# Side-chain changes at the interface between a nanobody and an XRE family regulator

The starting design was a 121-residue nanobody (VHH) modelled against an XRE family transcriptional regulator. Its CDR3 ran along a charged loop of the target, while parts of CDR1, CDR2 and the framework covered a neighboring, largely hydrophobic helical surface. All structures and binding outcomes described here were predicted by computer rather than measured.

Target sequence: MEGLSHRLKQRREEMKFTQAKLGELAGMSQQSIQLIEAGETQRPRKLIELATALKCDAAWLIYGSTGPRAA

Starting nanobody: QVQLVESGGGMVQPGGSLRLSCAASGFGEGEYLDSWVRRAPGKGPEWVSTIIEEAGYISYADSVKGRFTISRDNAKNTLYLQMNSLKPEDTALYYCVRDILSDGPGGVDHWGQGTQVTVSS

Predicted complex (target, then binder):
């Protein structure tokens, strides 16, 4: 269901960023952002840069407010 | 081949302290996101704390801020959780969780078996 892909898209849209704009701020291509939001990349190397650009915690992007994914 | 083994749990009175350890083995070189997650009786998992050592990143759940400290000893490949000022609501099975940061497809988080912490008078 919803991990990083959902929370990244939701937060990006709340901040009114296109995928290209978020990519610019995080040092990533638009295509890389698209792959994360599609669920292809689940633990990106630039997680901290994404969290910084979105003004949120990296742990929140991965775990949300309700806790981590069950294994 | 990879393994995470938690230890250091036990019974303690309110206000007490415990230090949990998580020994990692079988992991290669990589960038890791290491976390503590706990599960109280009758409840779902609750995120506690995360460290990404090479990025200098540490974060805590609001319920434990100021009382718990996460750290990692890279020479021993061990993650720690120092728990001070323990409360009955901290009673839970505590898991060590490791995520490997990668731009590749998919993602696999690794979990230990858990160590029990019980805080009661």
């Amino acid at each position: 269901m919803e991990g990083l892909s959902h929370r990244l898209k939701q937060r990006r849209e709340e901040m009114k960023f296109t995928q290209a704009k978020l990519g610019e701020l995080a040092g990533m291509s638009q295509q890389s952002i698209q792959l994360i939001e599609a669920g292809e990349t689940q633990r990106p190397r630039k997680l901290i840069e994404l969290a910084t650009a979105l003004k949120c915690d990296a742990a929140w992007l991965i775990y949300g407010s309700t806790g981590p994914r069950a294994a | 081949q990879v393994q995470l083994v938690e230890s250091g749990g036990g019974m303690v009175q309110p206000g007490g302290s415990l230090r949990l350890s998580c020994a990692a083995s079988g992991f290669g070189e990589g960038e890791y996101l290491d976390s503590w997650v706990r599960r109280a009786p009758g409840k779902g998992p609750e995120w506690v704390s995360t460290i990404i050592e090479e990025a200098g990143y540490i974060s805590y759940a609001d319920s434990v801020k100021g009382r718990f400290t996460i750290s990692r000893d890279n020479a021993k490949n061990t993650l720690y959780l120092q728990m001070n000022s323990l409360k009955p609501e901290d009673t839970a099975l505590y898991y060590c969780v490791r995520d490997i940061l990668s731009d590749g497809p998919g993602g696999v988080d690794h979990w230990g078996q858990g160590t029990q912490v019980t805080v009661s008078s």

Numbering is sequential along each chain and follows no antibody scheme. Target residues are labelled as such, and all others belong to the nanobody.

Along the loop, D99 formed a salt bridge with target R43, and L101 leaned against the same arginine. The backbones of S102 and G106 were hydrogen-bonded to those of target R43 and E40, respectively. D103 lay against target R45 and bonded to its backbone, while E31 paired with its charge.

On the helical side, S35 made a hydrogen bond to target Y63, W47 rested on target A59 and Y63, and I52 met target I48. Y57 lay over target I48 and A58 and bonded to the target backbone at A58 and A59.

Each mutant was built on and compared with the best design up to that point, called the template.

## 1. D103E

D103E gave a predicted loss in binding. The aspartate in CDR3 had hydrogen-bonded to the backbone of target R45. Glutamate, one methylene longer, stayed against that arginine but traded the bond for a salt bridge. New backbone bonds also appeared, from S102 to target R45 and from G106 to target Q42. These additions did not compensate, which suggests that the short reach of aspartate suited this spot. D103 was kept.

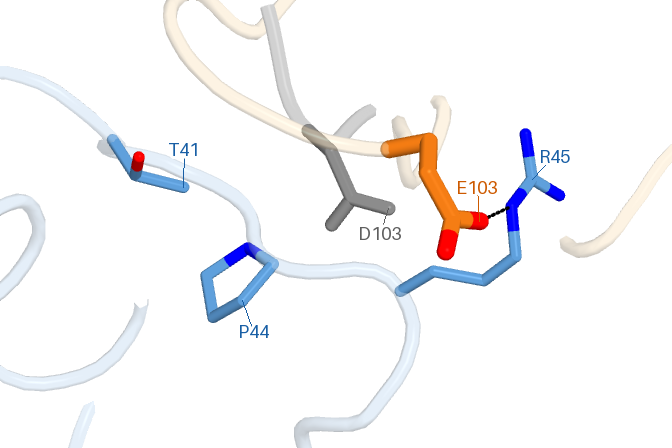
D103E beside target T41, P44 and R45, with the old side chain in gray, the new one in orange and target residues in blue. Here and below, any dashes link polar atoms that lie close in one sampled model; some don't hold up in repeat predictions, and the text doesn't count them.

## 2. D99R

With D99R, computed binding went down sharply. The original CDR3 aspartate had touched target R43 and paired with its charge. The mutant could not be placed reliably on the target, so its contacts are unknown. A long, positive side chain next to another arginine would plausibly bring both repulsion and crowding. The change was dropped.

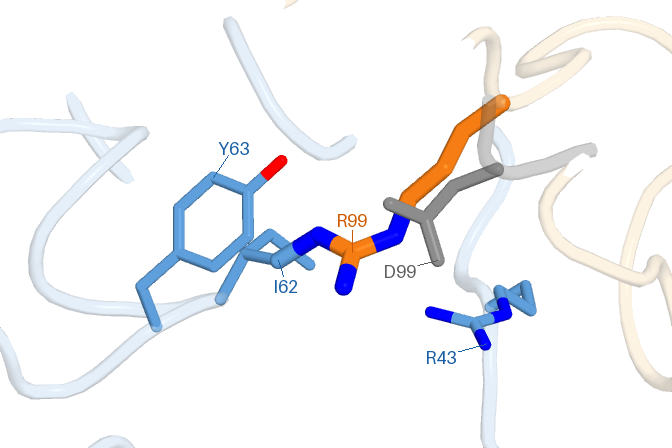
D99R with target R43, I62 and Y63.

## 3. S35E

S35E scored below the template and was set aside. Serine at this CDR1 position had both nestled against target Y63 and hydrogen-bonded to it, whereas glutamate kept only the bond. T50 picked up contact and a hydrogen bond with that tyrosine, but Y57 lost its bond to the backbone of target A58. The larger, charged residue may have disturbed how the nanobody sat on the helices.

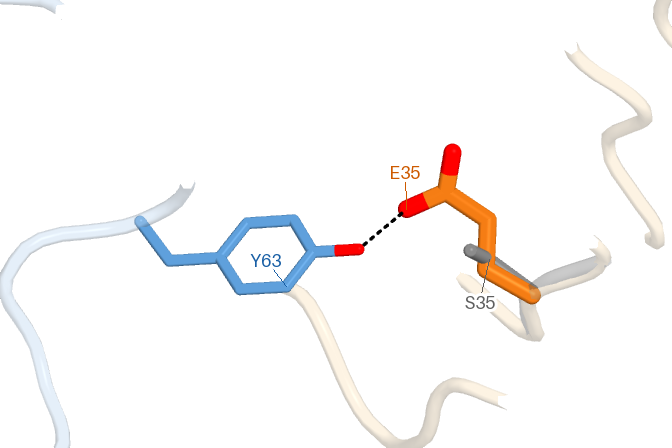
S35E and target Y63, with the old binder laid onto the new pose.

## 4. L101W

L101W was predicted to destabilize the complex severely. Leucine in CDR3 had contacted target R43, and tryptophan spread across target R43, P44, R45 and L47. The wider contact does not explain the loss by itself. One possibility is that the rigid indole was awkward to accommodate where CDR3 ran close to the target loop. Leucine stayed.

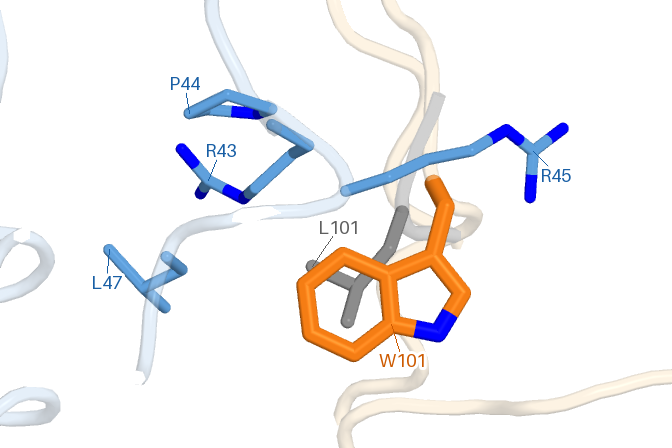
L101W among target R43, P44, R45 and L47.

## 5. G104E

Computed binding went up with G104E, and this mutant became the template. Both the glycine and the glutamate only grazed target E40 and T41, so direct contacts offer no explanation. Glycine is unusually flexible, and replacing it might have steadied CDR3 in a useful shape, though that is conjecture.

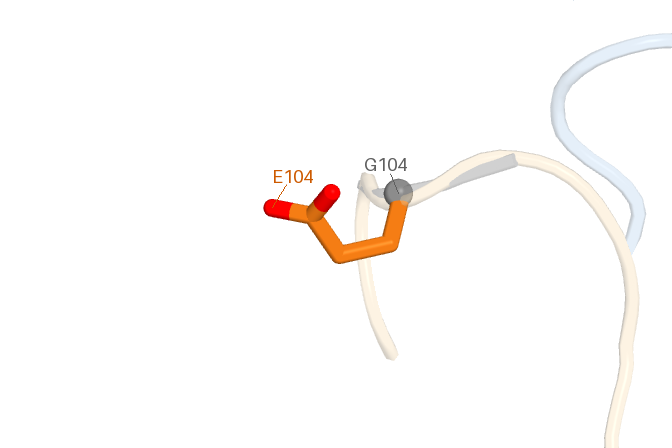
G104E, with no target residue near enough to be drawn.

## 6. S35Y

S35Y brought a large predicted loss and was rejected. The tyrosine still touched target Y63, but the serine's hydrogen bond was gone, as was one that D99 made to the same target residue in the template. Taken with S35E, this points to a tight site where a small polar side chain can supply contact and a hydrogen bond together.

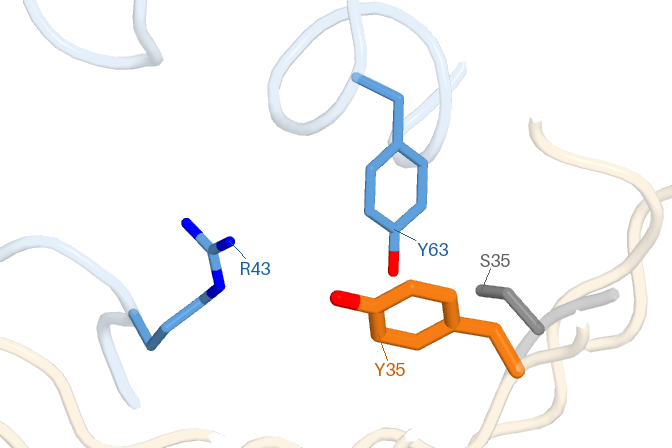
S35Y near target R43 and Y63.

## 7. I100Y/P105Y

The double change I100Y/P105Y left computed binding about the same. Position 100 had only marginal contact with target R43 as either isoleucine or tyrosine. At position 105, tyrosine settled against target E40, which proline had scarcely reached. An aromatic ring probably has little to offer a carboxylate, although the pair could also have hidden offsetting effects. Neither CDR3 change was carried forward.

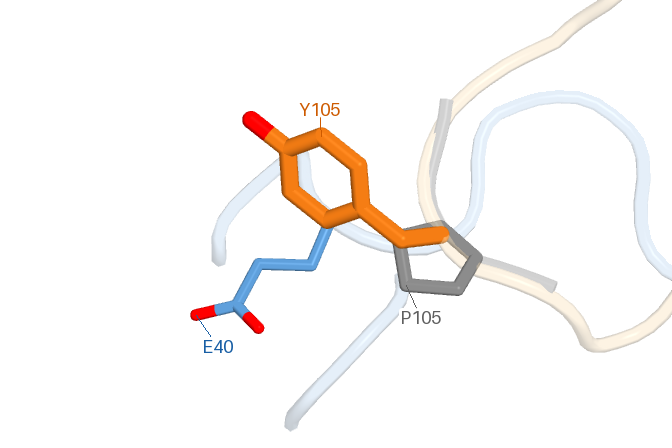
P105Y next to target E40.

## 8. A55I

A55I scored roughly level with the template. Alanine in CDR2 had just brushed target I48, and isoleucine made fuller hydrophobic contact with it. Since I52 and Y57 already covered that target residue, there may have been little left to gain. Alanine was retained.

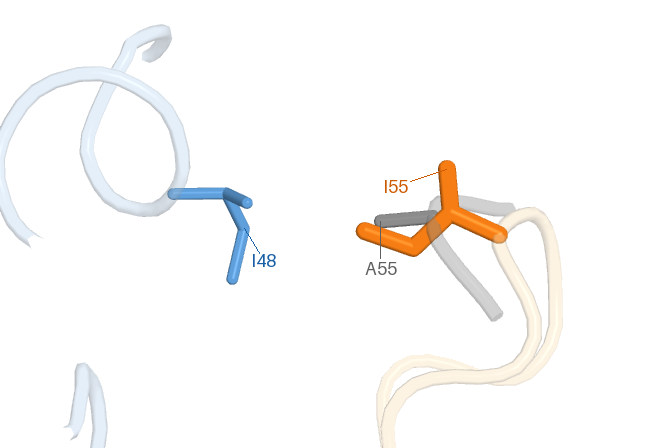
A55I next to target I48.

## 9. L33F

L33F made no appreciable difference to predicted binding. The CDR1 leucine had been at the edge of contact with target L47, I62 and Y63, while phenylalanine lay against all of them and target A59 as well. The ring was a reasonable chemical match for this hydrophobic patch, and the contacts do not show why it brought no benefit. The template kept L33.

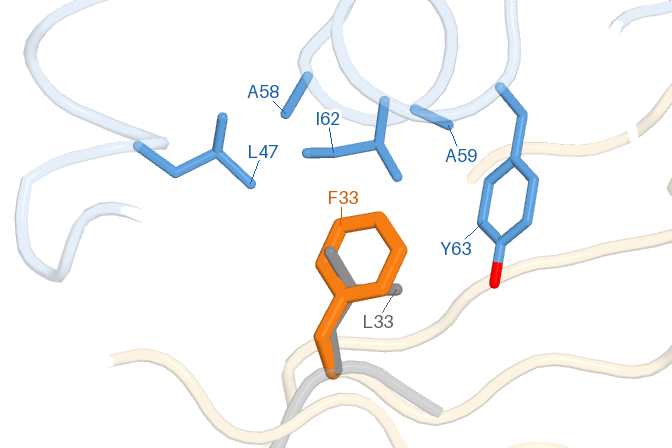
L33F with target L47, A58, A59, I62 and Y63.

## 10. D103Y/G106T

D103Y/G106T scored far below the template and was discarded. Y103 remained against target R45 but lacked the aspartate's bond to its backbone. G106 had made backbone hydrogen bonds with target E40 and Q42, and threonine preserved only the latter. A branched side chain may have restricted a conformation open to glycine. Each position lost a bond to the target loop, so the damage cannot be assigned to either alone.

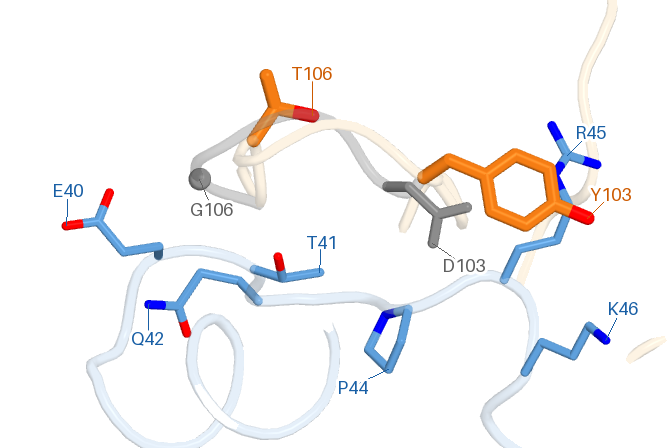
D103Y/G106T along target E40, T41, Q42, P44, R45 and K46.

## 11. P105R/V108E

P105R/V108E produced a predicted gain, and both changes joined G104E in the template. Where proline had hardly met target E40, arginine formed a salt bridge with it. Position 108 had no consistent target contact before or after. The new charge pair is the most visible explanation, but P105R was never tested alone, and an indirect contribution from V108E remains possible.

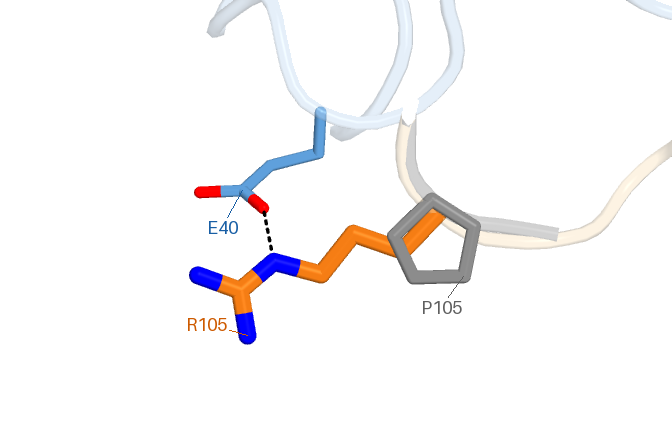
P105R next to target E40.

## 12. D99I

D99I was predicted to stabilize the complex and was added to the template. Isoleucine stayed against target R43 while giving up the aspartate's salt bridge to it and hydrogen bond to target Y63. D109 now paired with the arginine instead, and W47 lost a contact with target P68.

A reasonable reading is that isoleucine suited the hydrocarbon stretch of the arginine, while another acid took care of its charge. That also fits D99R: position 99 could do without a negative charge and still be a poor place for a positive one.

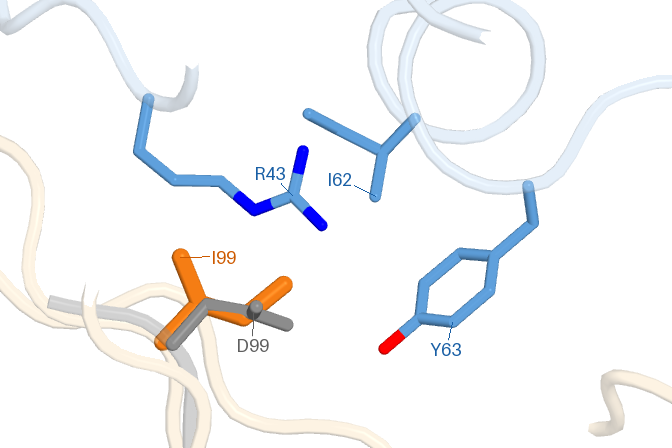
D99I with target R43, I62 and Y63.

## 13. S59N/D103Q

Computed binding went down for S59N/D103Q, so neither change was kept. In CDR2, asparagine preserved the serine's hydrogen bond to target D57. Glutamine at 103 touched target R45 but no longer bonded to its backbone, although E31 gained contact with that arginine and S102 gained a backbone bond to it. The resemblance to D103E makes position 103 the likelier cause, without clearing S59N.

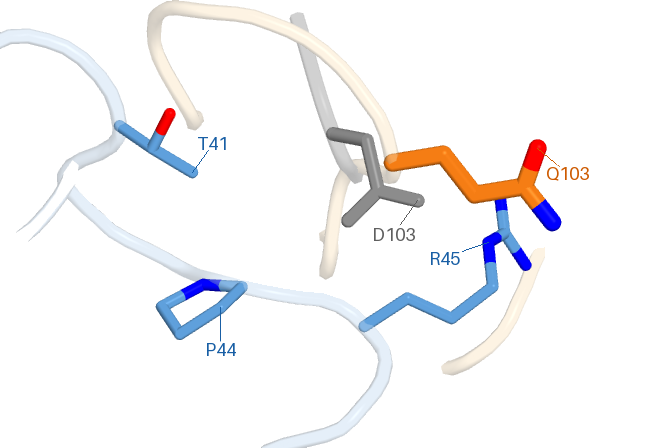
D103Q beside target T41, P44 and R45.

## 14. S59E

S59E gave neither a clear predicted gain nor a loss. The hydrogen bond to target D57 disappeared, and glutamate lay against that aspartate, bringing like charges close together. This would normally be unfavorable, so the site appeared forgiving, perhaps because solvent could screen the charges. Serine remained in the template.

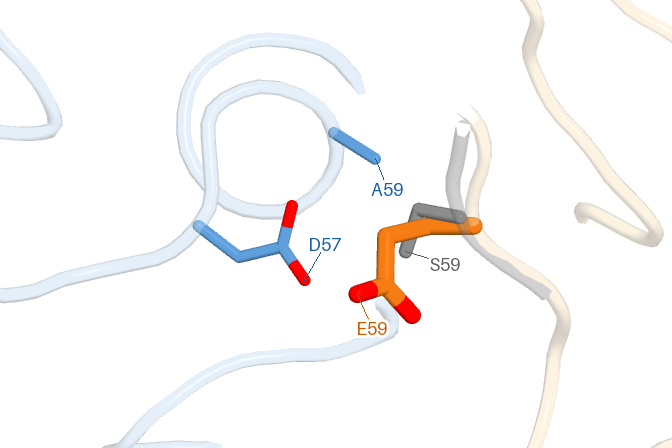
S59E near target D57 and A59.

## 15. L101E/R105Y

L101E/R105Y caused a steep drop in computed binding and was not retained. Glutamate at 101 contacted target R45 in place of the leucine's partner, target R43. Tyrosine at 105 only skimmed target E40, where arginine had provided close contact and a salt bridge. Losing the nonpolar contact, the charge pair or both could account for the result.

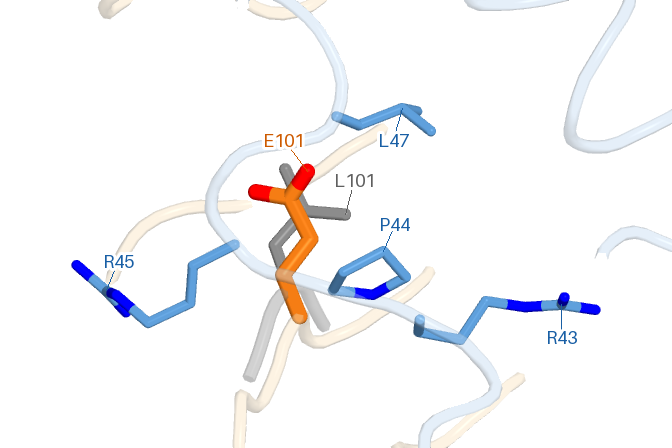
L101E among target R43, P44, R45 and L47.

## 16. S59Y

With S59Y, predicted binding was essentially unchanged. Tyrosine exchanged the hydrogen bond to target D57 for contact across target D57, A58 and A59, and W47 regained target P68. Meanwhile, Y57 lost its contact with target A58 and its hydrogen bonds to target D57 and the backbone of target A59. The gains and losses may simply have cancelled, and the template stayed as it was.

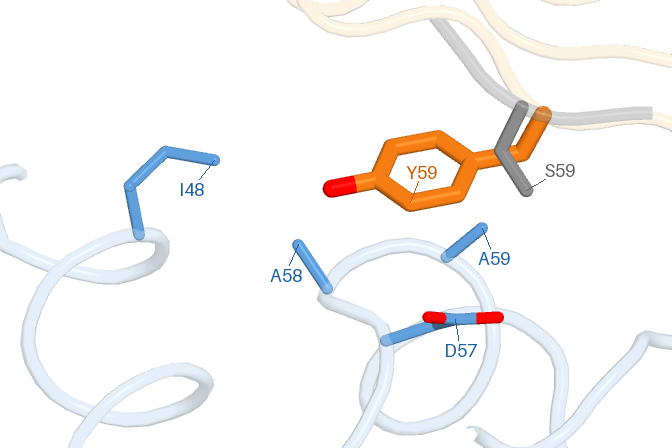
S59Y with target I48, D57, A58 and A59.

## 17. L101E/E108Y

L101E/E108Y was predicted to destabilize the complex greatly and was dropped. E101 again left target R43, this time for target P44 and R45. In addition, E31 lost its salt bridge to target R45, and D103 lost its bond to that residue's backbone. Position 108 had only a faint contact with target R43 either way. Both mutants containing L101E fared very poorly, which casts suspicion on that change, though it was never isolated.

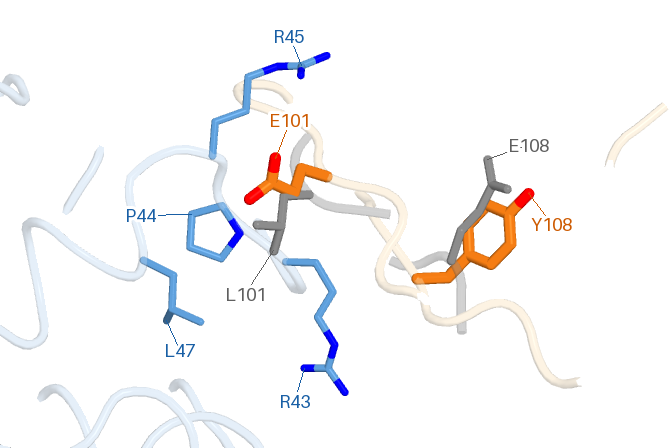
L101E/E108Y with target R43, P44, R45 and L47.

## The best design and what the target wants

The best design in the series carried D99I/G104E/P105R/V108E, all in CDR3. It scored far above the starting nanobody, and its interface was predicted with confidence.

Final nanobody: QVQLVESGGGMVQPGGSLRLSCAASGFGEGEYLDSWVRRAPGKGPEWVSTIIEEAGYISYADSVKGRFTISRDNAKNTLYLQMNSLKPEDTALYYCVRIILSDERGGEDHWGQGTQVTVSS

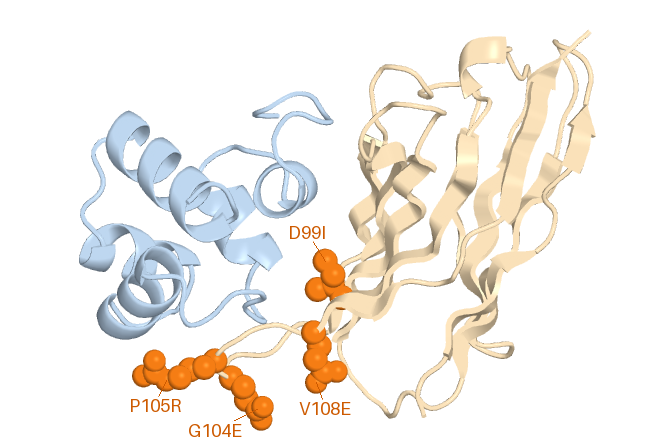
The whole final complex, with the target in pale blue, the binder in pale orange and the side chains that differ from the start as orange spheres.

The predictions favored a CDR3 that followed the target loop from E40 to R45, held by backbone hydrogen bonds from S102 and G106. Target R43 was best served by aliphatic side chains at 99 and 101, with D109 supplying the opposite charge. Target R45 was met by E31 and by a short aspartate at 103, whose bond to the backbone no tested replacement preserved. Arginine at 105 complemented target E40, although its predicted gain was shared with V108E, and glutamate at 104 was favored for reasons the contacts did not reveal.

On the helical surface, the predictions favored a small hydrogen-bonding residue at 35 against target Y63. V37, W47, I52 and Y57 provided hydrophobic cover for target I48, A58, A59 and Y63, though these nanobody positions were never varied. Positions 33, 55 and 59 accepted larger side chains without a predicted benefit.

The predictions argued against arginine at 99, tryptophan and probably glutamate at 101, and larger residues at 35 or 103. For this target, they rewarded a close fit along the loop and well-placed charges more than extra bulk.